# Side-chain changes in a nanobody designed against a Lactobacillus toxin domain

The target was a polymorphic toxin type 50 domain-containing protein from Lactobacillus, possibly represented here by a single domain. The modelled site spanned loops, strands and helices, and presented both nonpolar and charged side chains.

Target sequence: MKTGKFDWNELNAEQYNKHVKGTPEFDNYAKGRKRPVSELIISPVETQALIDKYGKKRQNTDKQKVLFNHNSYIGLWADINGNYYPTKQGRIGYSKRGCHVTPQKPDYLK

Starting nanobody: DVQLQASGGGSVQAGGSLRLSCVASQNVSTFLMIGWYRQVPGSQRERVALIVYDGTRYAGSVEGRFTISRDNAKNSIYLQMNNLKPEDSAVYYCRALRGNEYWGQGTQVTVSS

Co-folded model of the target and the binder:
Amino acid sequence: MKTGKFDWNELNAEQYNKHVKGTPEFDNYAKGRKRPVSELIISPVETQALIDKYGKKRQNTDKQKVLFNHNSYIGLWADINGNYYPTKQGRIGYSKRGCHVTPQKPDYLK
Amino acid sequence: DVQLQASGGGSVQAGGSLRLSCVASQNVSTFLMIGWYRQVPGSQRERVALIVYDGTRYAGSVEGRFTISRDNAKNSIYLQMNNLKPEDSAVYYCRALRGNEYWGQGTQVTVSS
């Protein structure tokens, strides 16, 4: 059993890299999926800033997610057909090993 | 289908300038994102500069030195690179999104000290 306390607000580097075009993590993640991988276009420092700004302070469960709308583009959202669309919207996902940000479908497509 | 043709690379001494060009087979005004990326052998591909709709973004290492632009009349995307440093040496690739993504073939930039 873990000590019962985690810092869920720290960006997980591996999870971040799964959404960065050009990394081995991105390529490996893309191989195992039927859907294209949505891409972050912001740095780890910028990503941590989004988590700090929009994220919840420490979570009681590792399954929670936070949706947010930012004021500048954070990524390229991929649809099922392989098309990419710039988005200001994201989702912060939490796990026992920290958190990550995934681009979300932009409002102008809804 | 979109084809991107990159050019303008070459060898230059540190402190010099180069202008990269990328000519598109389609009207560049229809692209949702236009960008330049670079890659050194054995390293991952790095984002350098992007135009996303009407906003620009730059990697911190090139901000203030590089300028991305487009010229709709010439169907071209440019990267003006000033005050070049040896660490800017790489193959530079242009990228465009119009739903699908498209890449240029790359152009080599070599900066000697």

Residues are numbered sequentially along each chain, without an antibody numbering scheme. All structures, and all gains, losses and neutral effects, were computational estimates rather than measurements. Each step was applied to, and compared with, the best design so far, called the working design.

## Step 1: glycine 99 to valine

Changing glycine 99 to valine in the binder's CDR3 was predicted to impair binding severely. Gly99 had formed a backbone-to-backbone hydrogen bond with target Tyr84, and the variant could not be placed reliably. A side chain here may crowd the target strand or disfavor the loop's shape.

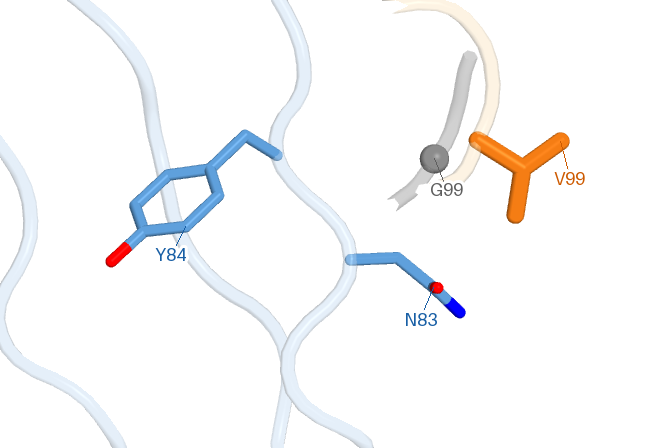
Glycine 99 to valine near target Asn83 and Tyr84, with the old residue gray, the new one orange and the target's residues blue. In every panel, a dashed line is a polar contact in that particular model; the discussion ignores those that don't recur across predictions.

## Step 2: arginine 57 to serine

Predicted affinity decreased sharply when arginine 57 in CDR2 was changed to serine. The arginine had packed against target Ile41 and Ile42, hydrogen-bonded to the Ile41 backbone and formed a salt bridge with Glu46. No dependable binding mode remained, perhaps because small, polar serine offered too little nonpolar surface.

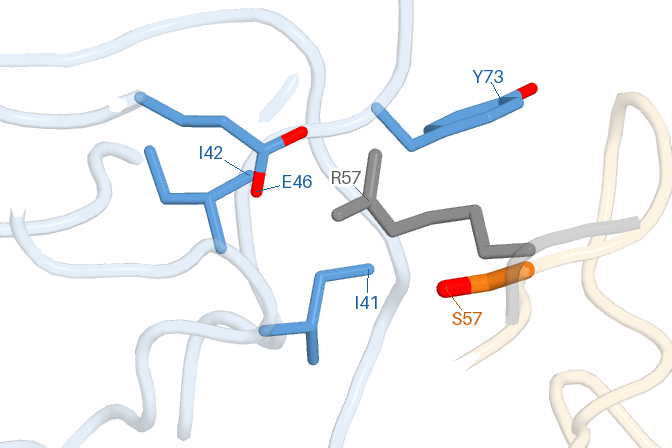
Arginine 57 to serine, overlaid on the earlier pose, with target Ile41, Ile42 and Glu46.

## Step 3: tyrosine 53 to phenylalanine

The change of tyrosine 53 to phenylalanine in CDR2 was predicted to improve binding and entered the working design. Both rings lay against target Tyr73, Pro86 and Tyr108, so the contacts did not explain the gain from removing the hydroxyl.

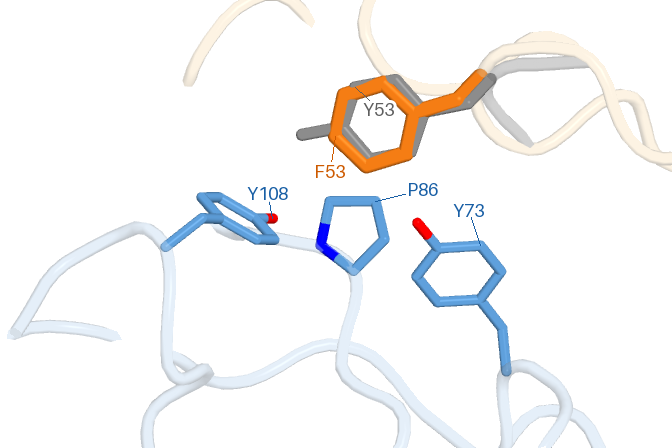
Tyrosine 53 to phenylalanine beside target Tyr73, Pro86 and Tyr108.

## Step 4: phenylalanine 53 to leucine

Changing phenylalanine 53 to leucine was predicted to be tolerated. Leucine kept contact with target Tyr73 but no longer reached Pro86 or Tyr108, suggesting that a smaller hydrophobic group sufficed at this CDR2 position. With no gain, Phe53 was retained.

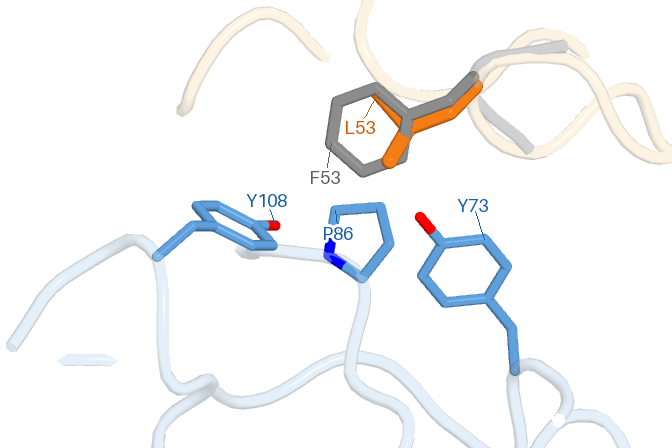
Phenylalanine 53 to leucine with target Tyr73, Pro86 and Tyr108.

## Step 5: arginine 95 to glutamate

A large predicted loss followed the change of arginine 95 to glutamate in CDR3. Arg95 had formed a salt bridge with target Glu39 while lying near the positively charged Lys21. The variant's placement was uncertain; pairing with Glu39 probably mattered more than relieving repulsion from Lys21.

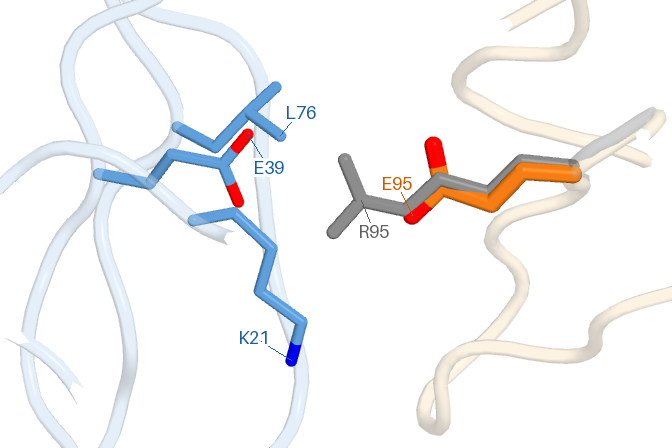
Arginine 95 to glutamate, overlaid on the earlier pose, near target Lys21 and Glu39.

## Step 6: arginine 95 to glycine and leucine 97 to threonine

Together, arginine 95 to glycine and leucine 97 to threonine were predicted to be highly damaging. These CDR3 changes removed the charge paired with target Glu39 and put a smaller, polar residue where leucine had met target Leu76 and Tyr84. No convincing complex emerged, and either change could have been responsible.

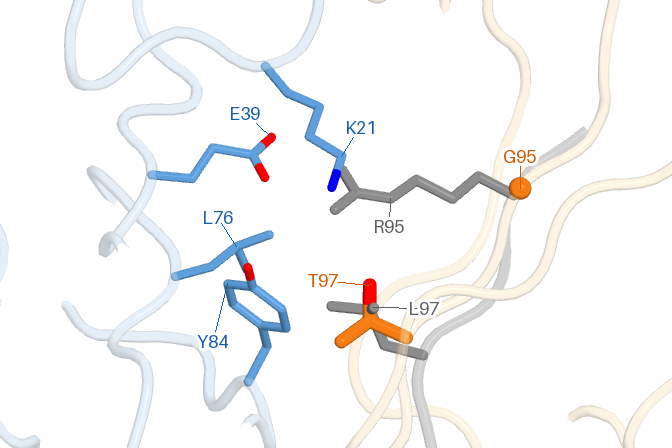
Arginine 95 to glycine and leucine 97 to threonine, overlaid on the earlier pose, with target Glu39, Leu76 and Tyr84.

## Step 7: glycine 99 to aspartate

With glycine 99 changed to aspartate, the binder was predicted to bind far more weakly. The backbone pairing with target Tyr84 gave way to an unresolved binding mode. Since nonpolar valine had behaved similarly, the likelier cause was limited space or backbone geometry rather than charge.

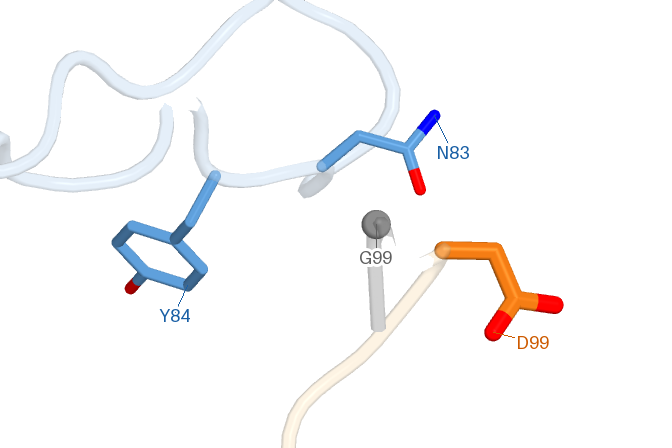
Glycine 99 to aspartate, overlaid on the earlier pose, near target Asn83 and Tyr84.

## Step 8: valine 52 to threonine

Changing valine 52 to threonine in CDR2 was predicted to impair binding. Valine had rested on target Tyr73 and Pro86, whereas threonine met Ile41. Other contacts shifted too: binder Leu32 exchanged target Tyr85 for Leu76 and Tyr84, binder Phe53 lost Tyr108, and binder Leu97 lost Leu76. The two side chains are similar in shape, so the hydroxyl probably suited this patch poorly.

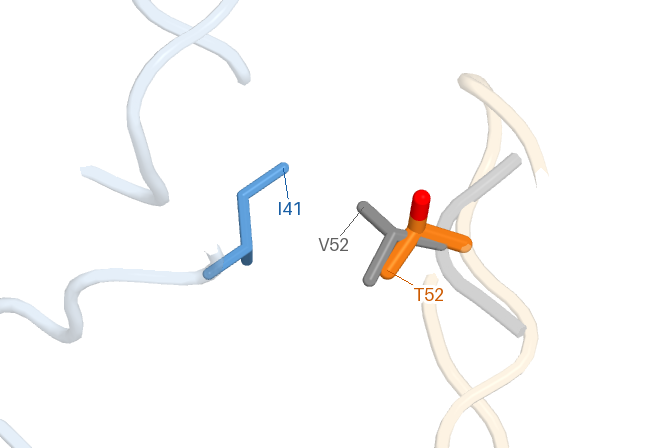
Valine 52 to threonine near target Ile41, with the old binder overlaid on the new pose.

## Step 9: arginine 57 to leucine

Predicted affinity was essentially unchanged by arginine 57 to leucine, and Arg57 stayed. Leucine only grazed target Ile41 and Tyr73. Binder Arg47, in the framework, took over the salt bridge to target Glu46, giving up its Leu40 backbone bond and its packing on Ile41. This exchange may have compensated, although the contacts did not show why serine had fared so differently.

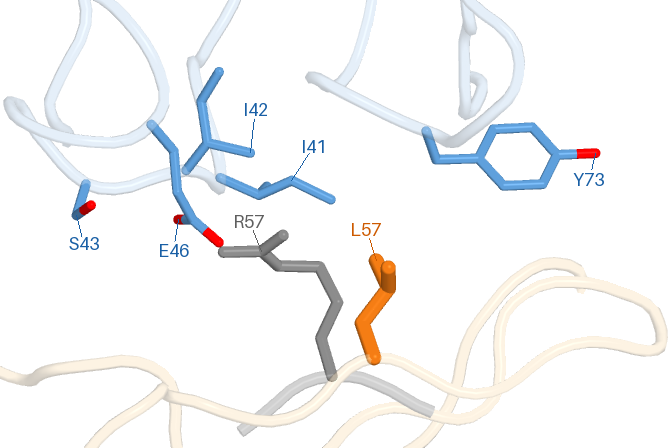
Arginine 57 to leucine with target Ile41, Ile42, Glu46 and Tyr73.

## Step 10: leucine 50 to alanine

Shortening leucine 50 to alanine in CDR2 brought a large predicted loss. Leu50 had packed against target Ile41, and without it the binder had no well-defined position. Alanine probably left a gap beside that hydrophobic side chain.

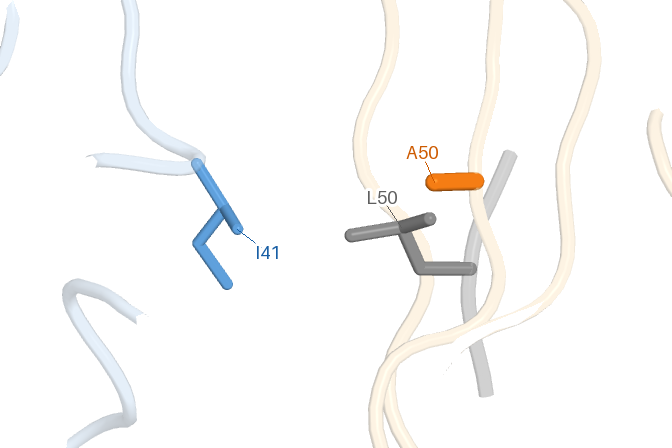
Leucine 50 to alanine beside target Ile41.

## Step 11: glycine 55 to serine

Changing glycine 55 to serine in CDR2 was predicted to be advantageous, and Ser55 was carried forward. Glycine had made no consistent target contact, and serine merely brushed target Tyr73. So light a contact hardly explained the gain; serine may instead have steadied the loop.

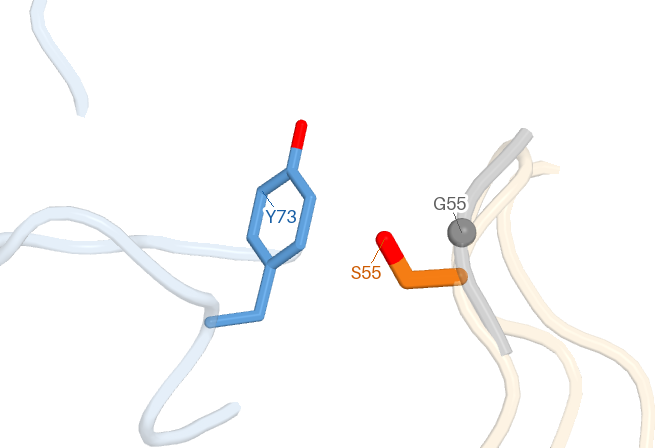
Glycine 55 to serine near target Tyr73.

## Step 12: leucine 32 to methionine

The change of leucine 32 to methionine in CDR1 was predicted to be neutral and was not adopted. Both residues lay on target Tyr85 and Pro86, which apparently accepted either a branched or an unbranched nonpolar chain.

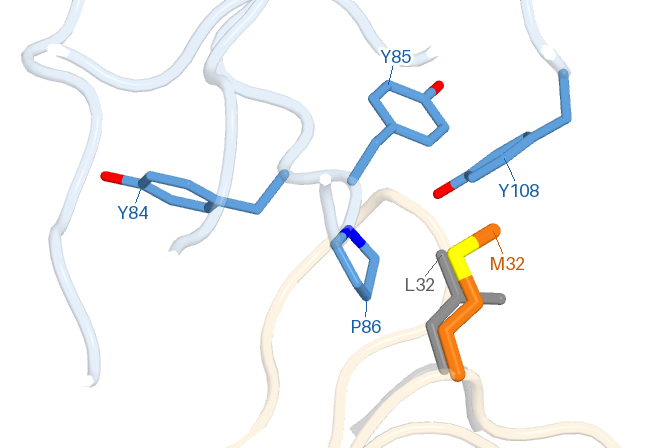
Leucine 32 to methionine with target Tyr85 and Pro86.

## Step 13: valine 52 to asparagine

Changing valine 52 to asparagine caused a steep decrease in predicted affinity. Like threonine, asparagine contacted target Ile41 instead of Tyr73 and Pro86. Binder Arg47 lost its bonds to the target backbone at Ile41 and Ile42, binder Leu32 lost target Tyr85, and binder Glu101 approached the similarly charged target Glu39. A polar group at position 52 again appeared to unsettle the wider interface.

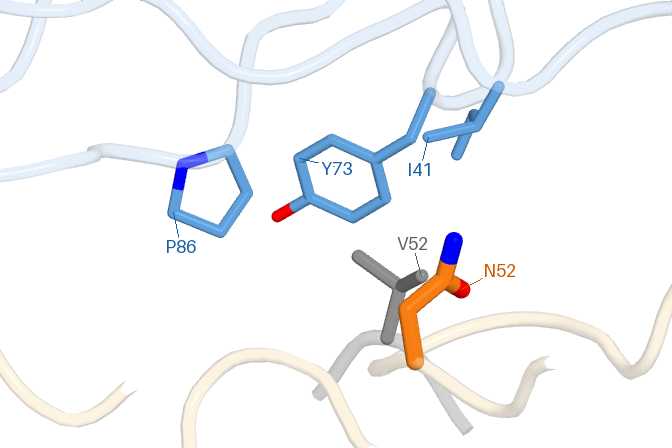
Valine 52 to asparagine with target Ile41, Tyr73 and Pro86.

## Step 14: leucine 97 to phenylalanine and glycine 99 to proline

Combining leucine 97 to phenylalanine with glycine 99 to proline was predicted to impair binding greatly. Phe97 preserved the packing on target Leu76 and Tyr84, while Pro99 kept the Tyr84 backbone bond and added contacts with Asn83 and Tyr85. However, binder Asn100 lost its hydrogen bond with target Asn83. Strain in CDR3 was plausible, but neither change was tested alone.

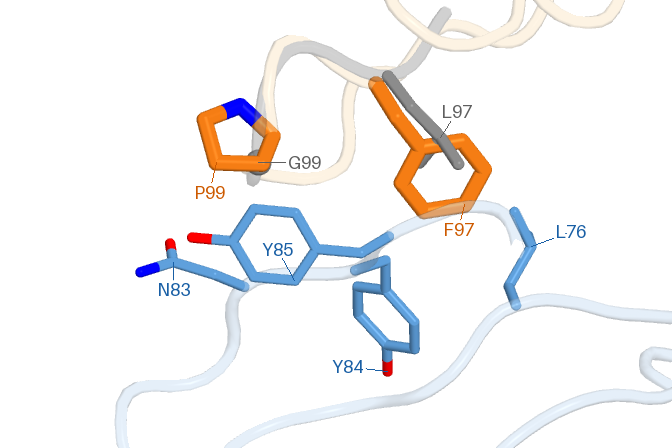
Leucine 97 to phenylalanine and glycine 99 to proline with target Leu76, Asn83, Tyr84 and Tyr85.

## Step 15: arginine 57 to proline

The change of arginine 57 to proline was predicted to be severely damaging. Proline held no lasting target contact. Binder Arg47 again picked up target Glu46 but lost backbone bonds to Leu40 and Ile42. Recovering that salt bridge was thus not enough on its own, and proline may also have distorted CDR2.

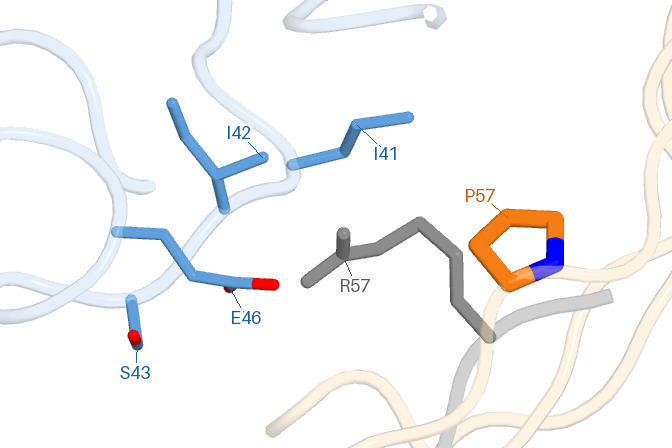
Arginine 57 to proline near target Ile41, Ile42 and Glu46.

## Step 16: leucine 32 to lysine and leucine 97 to isoleucine

With leucine 32 changed to lysine and leucine 97 to isoleucine, the binder was predicted to bind more tightly, and both changes were kept. In CDR1, Lys32 preserved the packing on target Tyr85 and Pro86 and added a hydrogen bond to the Tyr84 backbone. In CDR3, Ile97 still met target Leu76 and Tyr84. The new bond may have helped, but the two contributions could not be separated.

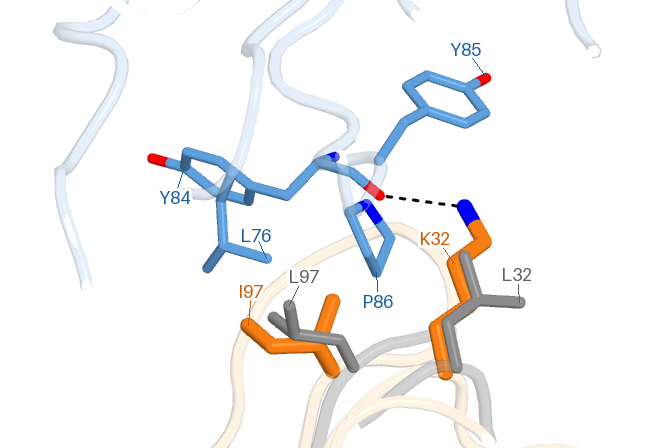
Leucine 32 to lysine and leucine 97 to isoleucine with target Leu76, Tyr84, Tyr85 and Pro86.

## Step 17: phenylalanine 53 to tyrosine

Returning phenylalanine 53 to tyrosine left predicted affinity about the same, so Phe53 remained. Tyrosine packed on target Tyr73 and Pro86 and now hydrogen-bonded to Tyr108 instead of packing against it. That bond may have offset phenylalanine's earlier advantage, which appeared to depend on the surrounding design.

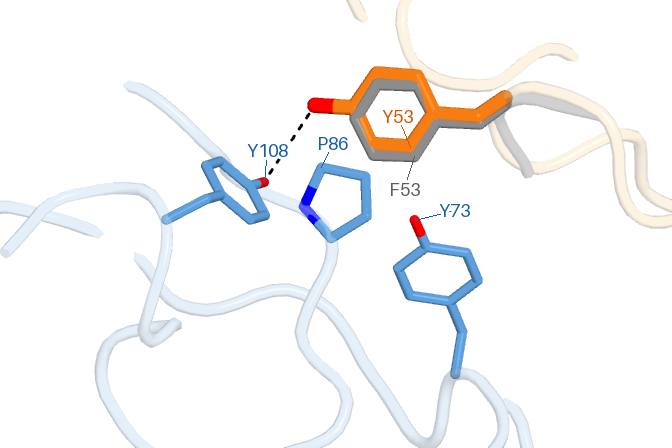
Phenylalanine 53 to tyrosine with target Tyr73, Pro86 and Tyr108.

## The final design and what the predictions favored

The best design came from step 16 and carried Lys32, Phe53, Ser55 and Ile97. It was predicted to bind far more tightly than the starting nanobody, with a confidently modelled interface.

Final nanobody: DVQLQASGGGSVQAGGSLRLSCVASQNVSTFKMIGWYRQVPGSQRERVALIVFDSTRYAGSVEGRFTISRDNAKNSIYLQMNNLKPEDSAVYYCRAIRGNEYWGQGTQVTVSS

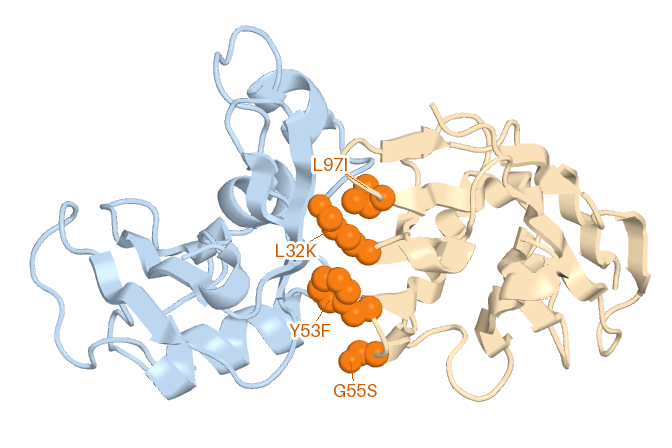
The final complex, with the target pale blue, the binder pale orange and side chains that differ from the start as orange spheres.

The predictions favored nonpolar side chains on the target's hydrophobic surfaces: binder Leu50 on Ile41, Val52 and Phe53 on Tyr73 and Pro86, and leucine or isoleucine at 97 on Leu76 and Tyr84. Position 53 also accepted leucine or tyrosine, and serine was preferred to glycine at 55. Position 32 suited a long chain across target Tyr85 and Pro86, with lysine also reaching the Tyr84 backbone.

The favored polar contacts joined binder Arg95 to target Glu39, Gly99 to the target's Tyr84 backbone, and Arg57 to target Ile41 and Glu46, although leucine was tolerated at 57. Binder Arg47 also bonded to the target's Ile41 backbone, while Glu101 and Trp103 engaged target Lys21, but these positions were never varied.

The predictions argued against shrinking Leu50, placing a polar residue at 52, using serine or proline at 57, removing the positive charge at 95, or replacing Gly99.